Changing a nanobody against a SnoaL-like protein

Target, a SnoaL-like protein from Actinomycetes: MAVADLLEPADAVSLSAGGGRTRDTRLTPSAPGNPTPMVSIHELYRRWLDELWHGNRDVAADLVTEDFVGHWPDRDVTGPADLAAVVRETHAMFTDLSFALEVGPVVEGDLVAARWTGRGRTAQGPMRFVGHDILRVRDGRFAEYWVATRTDS

Starting nanobody, numbered sequentially: QVQLVESGGGLVQAGGSLRLSCAASESIRSLRIFGWFRQAPGPEREFVATIFASLNLPYYRNSVKGRFTISRDNAKNTVYLQMNNMKPEDTAVYYCAANKEARPEDEEKYKYWGQGTQVTVSS

Predicted starting complex, target first:
């Protein structure tokens, strides 16, 4: 009998002698309602830039709230379907379009800010641009968006 | 429905500057894209400049890049084309157009057109 190990077997002996070393919290039997894995704000922004804006329009409903508002200079874009349409229209302007994170994302409270670069080919040749995103998070999704862009000569 | 009216055309000497304006009769926020086209003697209009609505970025025909600047004032429902260092080959009728679709060089995608304004560059 290992006396040094008594601190564990007295409690574990009622379980099993099979060397049960599995302490996965997912094994705790509980009511239906185990929390869904949390998506970090950094992961939410990564999907925004790397998935949605690279043409994975189907993820829009996963990333933004139903009442999402995006502030474009010429109009507000409302909801996941309208956002997906904007992404589709943007990609239709280029034969190849890509975005890369340059700075951030920076998170403060429910706000996310980032600087990115973009590039694509058009009929008039390559085009490069830079942009800044500000996004507000609510309930694990983006609820509001502000964007500013500039041609990167 | 939406009416576009160009102004600011005229005669200018080579190396000079001219600013075109395109006023919209209604709010331009429901339109996707605004562009300038031009037609010299000959069968085709050619693309000059546009603003990508979803990127809010200017986009130019290569032959005018660095000389022409497109801009927009949403409060005034007006789009501008500033033309600097003008050359005789810039002589044309200039048209303002608004696009419902995302192909800015494709004039067939522009639904609304102005009447045109003549620009003549003398040597």
């Amino acid at each position: 009998m290992a006396v040094a190990d008594l601190l564990e077997p007295a409690d574990a002996v009622s379980l099993s002698a099979g060397g049960g070393r599995t302490r996965d919290t997912r094994l705790t039997p509980s009511a239906p309602g185990n929390p869904t894995p949390m998506v970090s704000i950094h992961e939410l922004y990564r999907r925004w830039l790397d998935e949605l804006w690279h043409g994975n329009r189907d993820v829009a409903a996963d990333l933004v709230t139903e009442d999402f508002v995006g502030h474009w200079p010429d109009r507000d874009v409302t909801g996941p379907a309208d956002l997906a349409a904007v992404v589709r229209e943007t990609h239709a302007m280029f034969t190849d379009l890509s975005f890369a994170l340059e700075v951030g994302p920076v998170v403060e409270g429910d706000l996310v800010a980032a600087r990115w670069t973009g590039r694509g080919r058009t009929a008039q040749g390559p085009m490069r641009f830079v942009g800044h995103d500000i996004l507000r998070v609510r309930d694990g999704r983006f609820a509001e968006y502000w964007v500013a862009t500039r041609t990167d000569s | 429905q939406v009416q576009l009216v160009e102004s600011g055309g005229g005669l200018v000497q080579a190396g000079g500057s001219l600013r075109l304006s395109c006023a919209a009769s209604e709010s331009i926020r429901s339109l996707r894209i605004f562009g300038w086209f031009r037609q010299a003697p000959g069968p085709e209009r050619e693309f000059v400049a546009t603003i990508f609505a979803s990127l809010n970025l200017p986009y130019y025909r290569n032959s005018v890049k660095g000389r022409f600047t497109i801009s927009r004032d949403n409060a005034k429902n007006t789009v501008y084309l500033q033309m600097n260092n003008m050359k005789p080959e810039d002589t044309a009728v200039y048209y303002c157009a608004a696009n419902k679709e995302a192909r800015p060089e494709d004039e067939e995608k522009y639904k609304y057109w102005g009447q045109g304004t003549q620009v003549t560059v003398s040597s």

Every structure and effect described here is a computed prediction, not a measurement.

1. Problem: The binder's Pro58, in CDR2, grazes target Met127 and Thr151. Does P58T make the binder stick better? Solution: No, predicted binding is worse. Thr58 forms a backbone hydrogen bond to target Thr151, but the pose shifts and neighboring binder residues lose packing against target Phe94, Phe129 and Arg150, which may outweigh the gain.

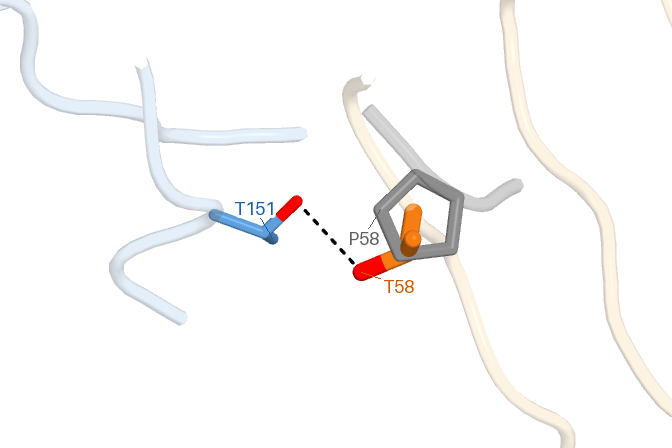
P58T beside target Thr151, with the old side chain gray, the new one orange and target residues blue. Here and below, any dashes link polar atoms that lie close in one sampled model; only those that persist from model to model count as bonds in the text.

2. Problem: In CDR2, Leu55 packs against target Thr90, Phe94 and Phe129, and Asn56 against Pro73. Do L55F and N56G leave binding better or worse than in the starting design? Solution: Worse, as modelled. Phe55 reaches target Trp53 but leaves Phe94, and Gly56 keeps little contact. Either change could be responsible.

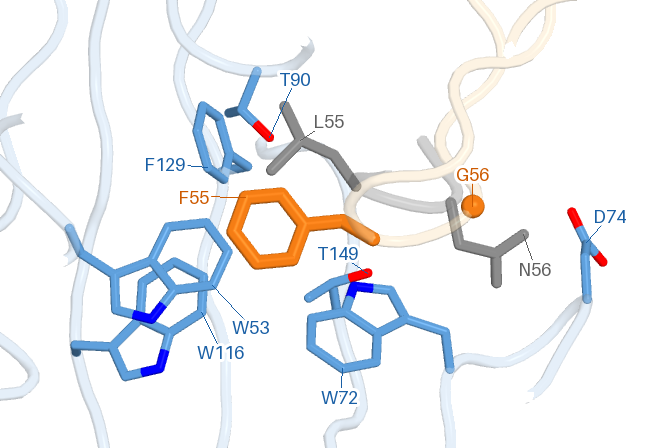
L55F and N56G near target Trp53, Asp74, Thr90, Phe129 and Thr149.

3. Problem: Pro58 lightly touches the target, while Glu105 in CDR3 has no steady contact. Might P58N with E105R bind more poorly? Solution: Yes, poorer binding is expected. Position 58 again bonds to target Thr151, Arg105 finds no partner, and the pose shifts. Binder Tyr59 loses target Thr122, a possible cost. The starting design remains the best so far.

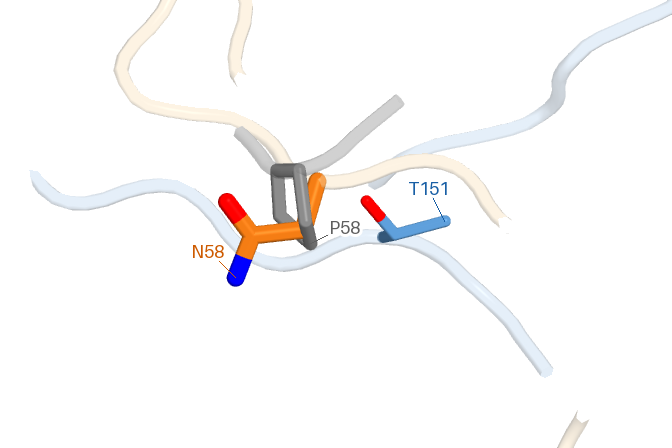
P58N beside target Thr151.

4. Problem: Leu55 lies against target Thr90, Phe94 and Phe129. Does L55W improve binding? Solution: Yes, predicted binding improves, and the change is kept. In a shifted pose, Trp55 packs against target Trp53, Trp72, Thr90, Met93, Val147 and Thr149 and hydrogen-bonds to Thr90. Its broad ring system probably fills this largely hydrophobic pocket more fully.

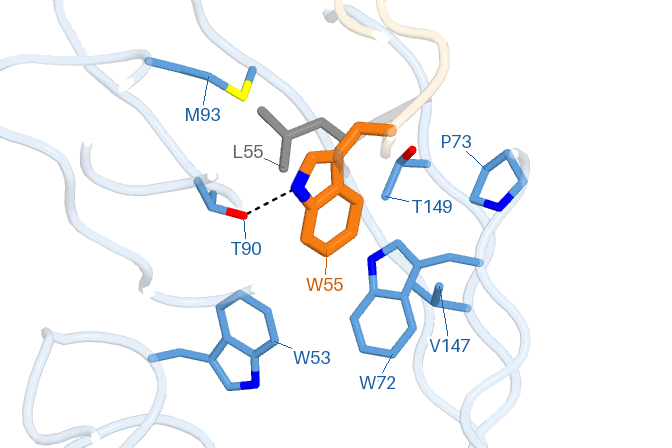
L55W among target Trp53, Trp72, Thr90, Met93, Val147 and Thr149.

5. Problem: Trp55 occupies the pocket lined by target Trp53 and Trp72. Is W55V better or worse than the best design so far? Solution: Far worse in the prediction, with no reliable pose. Valine is hydrophobic but probably too short to fill the space.

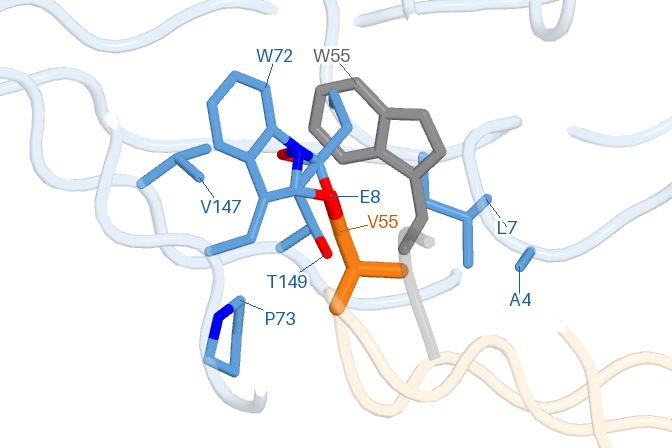
W55V with target Trp72, Pro73, Val147 and Thr149.

6. Problem: Arg32 in CDR1 forms salt bridges with target Asp74 and Glu89, and Trp55 fills the pocket. Might R32K with W55F weaken binding? Solution: Yes, much poorer binding is expected. Lys32 keeps only the Glu89 bridge. Phe55 retains much of the packing but lacks the ring nitrogen to hydrogen-bond to target Thr90. Both losses may matter.

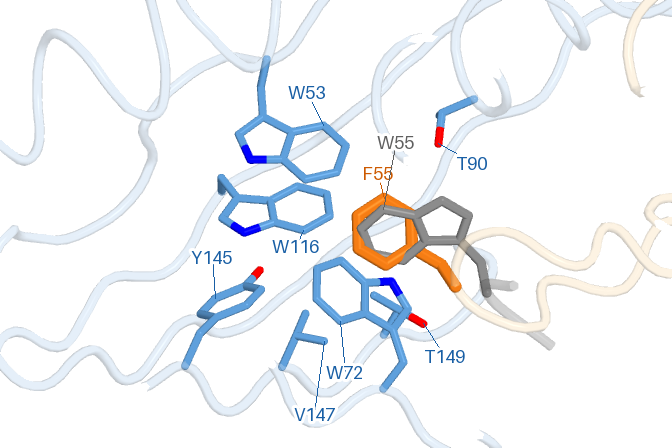
W55F among target Trp53, Trp72, Thr90, Val147 and Thr149.

7. Problem: Trp55 both packs against and hydrogen-bonds to target Thr90. Does W55Y make the binder stick better? Solution: No, predicted binding is far worse, and no dependable pose emerges. Tyrosine is aromatic and can donate a hydrogen bond, so tryptophan's particular shape seems to matter.

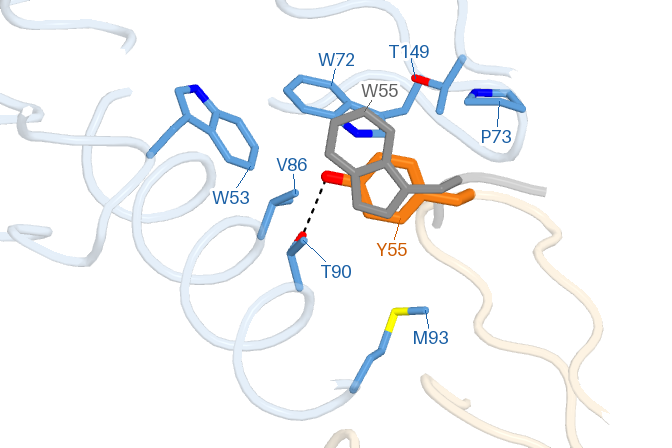
W55Y with target Trp53, Trp72, Thr90, Met93 and Thr149.

8. Problem: In CDR3, Pro104 rests on target Ala92 and Phe94, while Glu105 has no steady partner. Do P104N and E105L leave binding better or worse? Solution: Better, as computed, and both join L55W. Asn104 hydrogen-bonds to the target backbone at Ala92, Arg121 and Ala123, and Leu105's backbone bonds to target Gln124. Unlike proline, asparagine offers backbone and side-chain donors, which plausibly helps, though the changes are not tested separately.

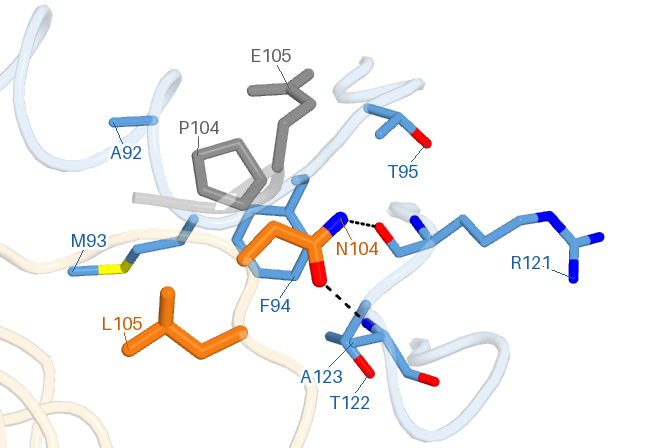
P104N and E105L near target Ala92, Met93, Arg121, Thr122 and Ala123.

9. Problem: Trp55's pocket contacts now include target Trp116. Might W55S bind more poorly? Solution: Yes, far poorer binding is expected, and the binder's placement becomes uncertain. Small, polar serine presumably leaves the pocket mostly empty.

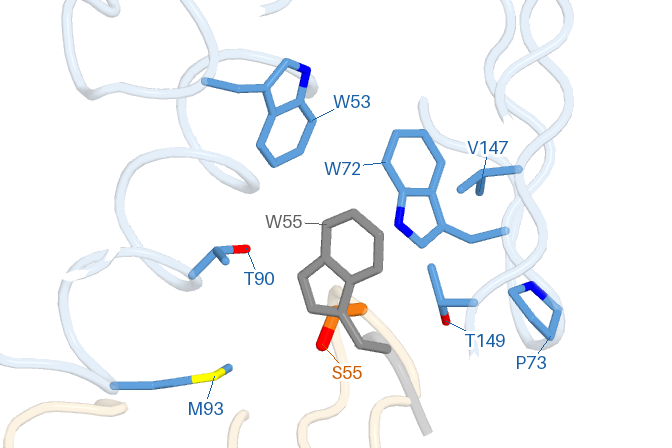
W55S with target Trp53, Trp72, Thr90, Val147 and Thr149.

10. Problem: Leu31 in CDR1 has no steady contact, and Ser54 in CDR2 hydrogen-bonds to target Glu89. Do L31F and S54M improve binding? Solution: Yes, predicted binding improves, and both are carried forward. Met54 packs against target Trp72, Arg75 and Val86 and pairs backbones with Asp74, while Phe31 only brushes Arg75. The added nonpolar packing may explain the gain, but neither change is isolated.

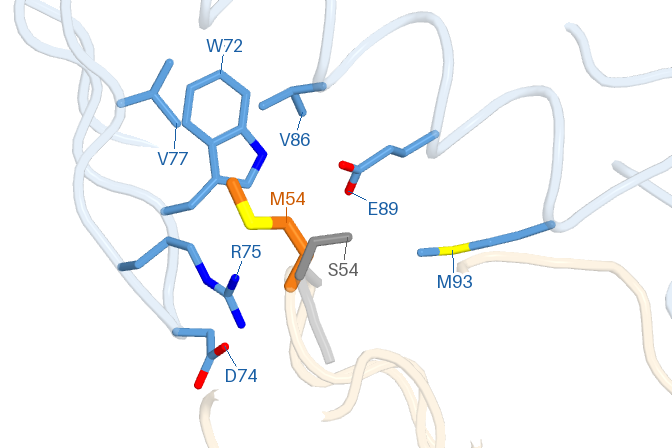
S54M among target Trp72, Asp74, Arg75, Val86 and Glu89.

11. Problem: Asn56 rests against target Pro73. Does N56G alone leave binding better or worse? Solution: Neither; predicted binding is about equal, and Asn56 stays. Gly56 only skims Pro73, so that contact seems dispensable. This hints that L55F caused the loss in design 2, although the surrounding sequence differs.

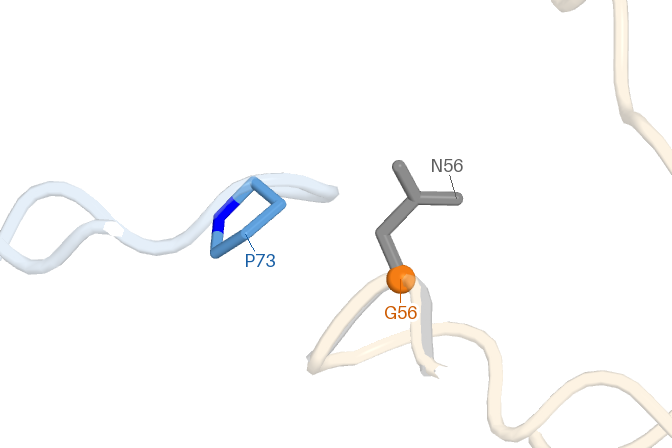
N56G beside target Pro73.

12. Problem: Met54 covers target Trp72, Arg75 and Val86, and Asn104 bonds to the target backbone. Might M54D with N104Y bind more poorly? Solution: Yes, poorer binding is expected. Asp54 gains a salt bridge to target Arg75 but gives up its packing and sits near the like charges of Asp74 and Glu89. Tyr104 bonds to target Thr122 in place of Arg121 and Ala123. Either change could account for the decline.

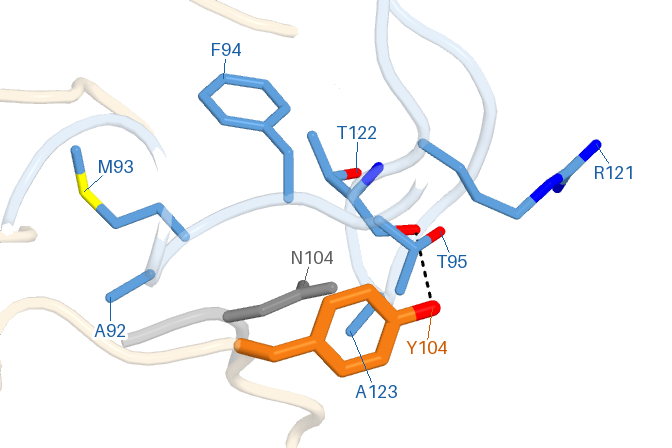
N104Y near target Ala92, Phe94, Thr95, Thr122 and Ala123.

13. Problem: In CDR2, Leu57 packs against target Met127, Phe129, Thr149 and Arg150, and Tyr59 against Gln124, Gly125 and Met127. Do L57R and Y59R make the binder stick better? Solution: No, modelled binding is far worse, with no trustworthy pose. Positive charges probably suit the nonpolar surface of Met127 and Phe129 poorly.

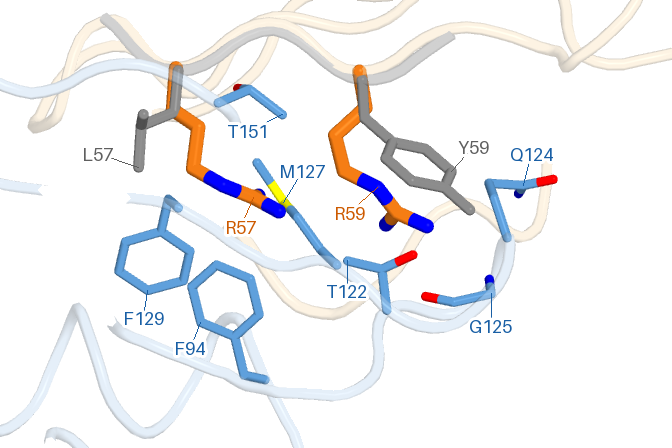
L57R and Y59R, laid onto the earlier design's pose, near target Gln124, Met127 and Phe129.

14. Problem: Met54 lies against target Trp72, Arg75 and Val86. Is M54I better or worse than the best design so far? Solution: Neither; computed binding is similar, and Met54 stays. Ile54 makes the same contacts, suggesting that this patch accepts more than one hydrophobic shape.

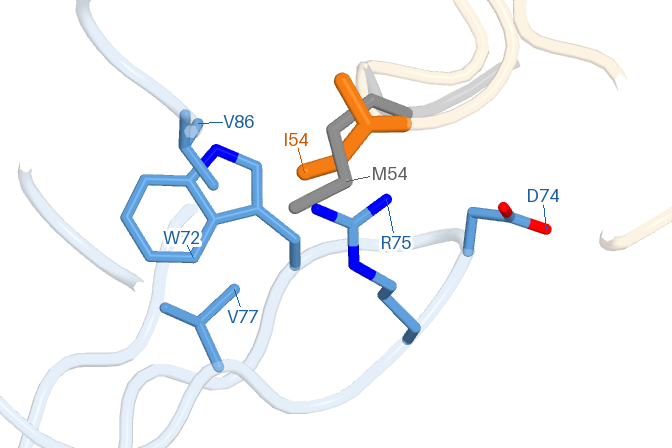
M54I among target Trp72, Asp74, Arg75 and Val86.

15. Problem: Asn56 touches target Pro73, and Leu57 covers Met127 and Phe129. Might N56F with L57Q weaken binding? Solution: Yes, much poorer binding is expected, and the pose is unresolved. Glutamine may be too polar for leucine's patch, or phenylalanine too bulky at 56.

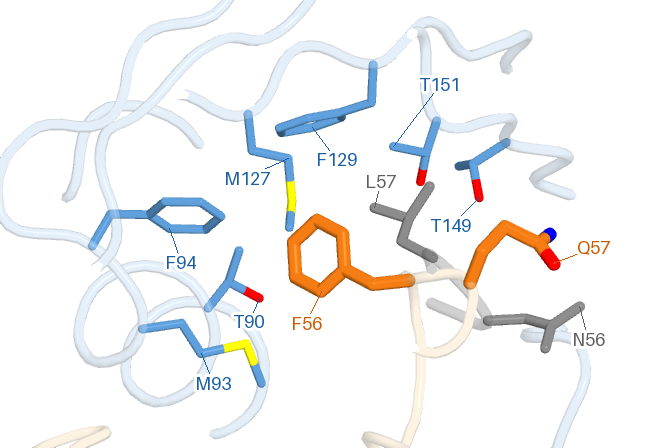
N56F and L57Q with target Met93, Phe94, Met127 and Phe129.

16. Problem: Pro58 now has a backbone hydrogen bond to target Thr151, and Asp106 in CDR3 grazes Ala123 and Gln124. Do P58T and D106G improve binding? Solution: No, predicted binding stays roughly where it was, and neither is kept. Thr58 preserves the bond and Gly106 remains peripheral. Since design 1, the bond has formed with proline too, so threonine may have little to add.

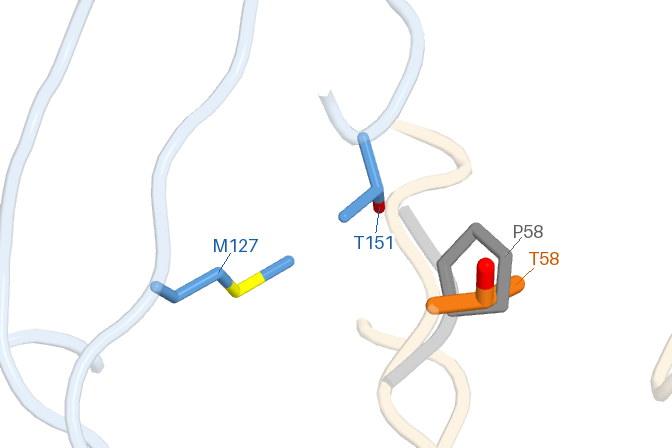
P58T near target Met127 and Thr151.

17. Problem: Trp55 fills the target's aromatic pocket, and Leu57 covers target Met127 and Phe129. Do W55R and L57R leave binding better or worse? Solution: Far worse in the prediction, with no settled pose. Both changes put charge where hydrophobic side chains sat, a likely mismatch.

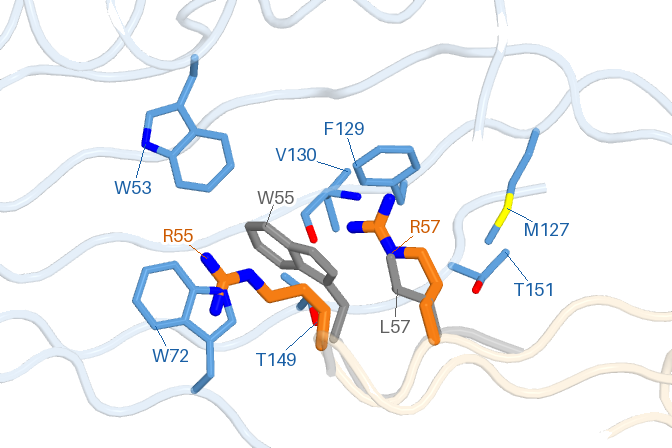
W55R and L57R, laid onto the earlier design's pose, near target Trp53, Trp72, Met127 and Phe129.

The best overall is design 10, carrying L31F, S54M, L55W, P104N and E105L. It is predicted to bind far better than the start, with a confidently modelled interface.

Final sequence: QVQLVESGGGLVQAGGSLRLSCAASESIRSFRIFGWFRQAPGPEREFVATIFAMWNLPYYRNSVKGRFTISRDNAKNTVYLQMNNMKPEDTAVYYCAANKEARNLDEEKYKYWGQGTQVTVSS

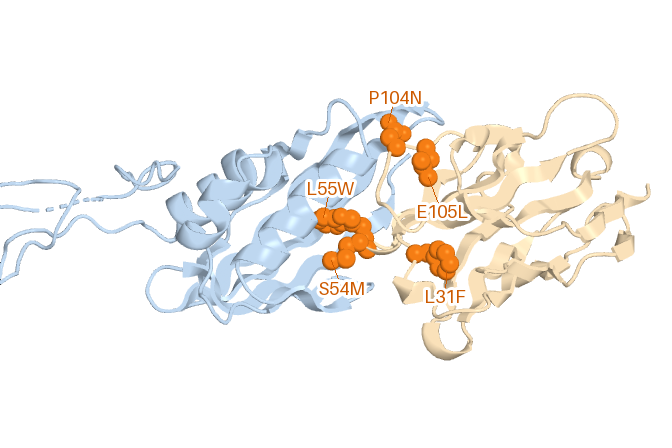
The final complex, with the target pale blue, the binder pale orange and side chains that differ from the start as orange spheres.

Above all, the predictions favor tryptophan at binder position 55, packed among target Trp53, Trp72 and Trp116 and hydrogen-bonded to Thr90. Valine, serine and even tyrosine fare far worse there. Beside it, they favor methionine or isoleucine at 54, against target Trp72, Arg75 and Val86. Position 56 tolerates glycine.

With less certainty, because the evidence comes from paired changes, they favor Leu57 and Tyr59 over the target's Met127 region, Asn104 with Leu105 for hydrogen bonds around Ala92 and Arg121 to Gln124, and Arg32 opposite Glu89. They argue against shrinking position 55, putting charge at 54, 55, 57 or 59, and trading hydrophobic packing for a lone hydrogen bond or salt bridge.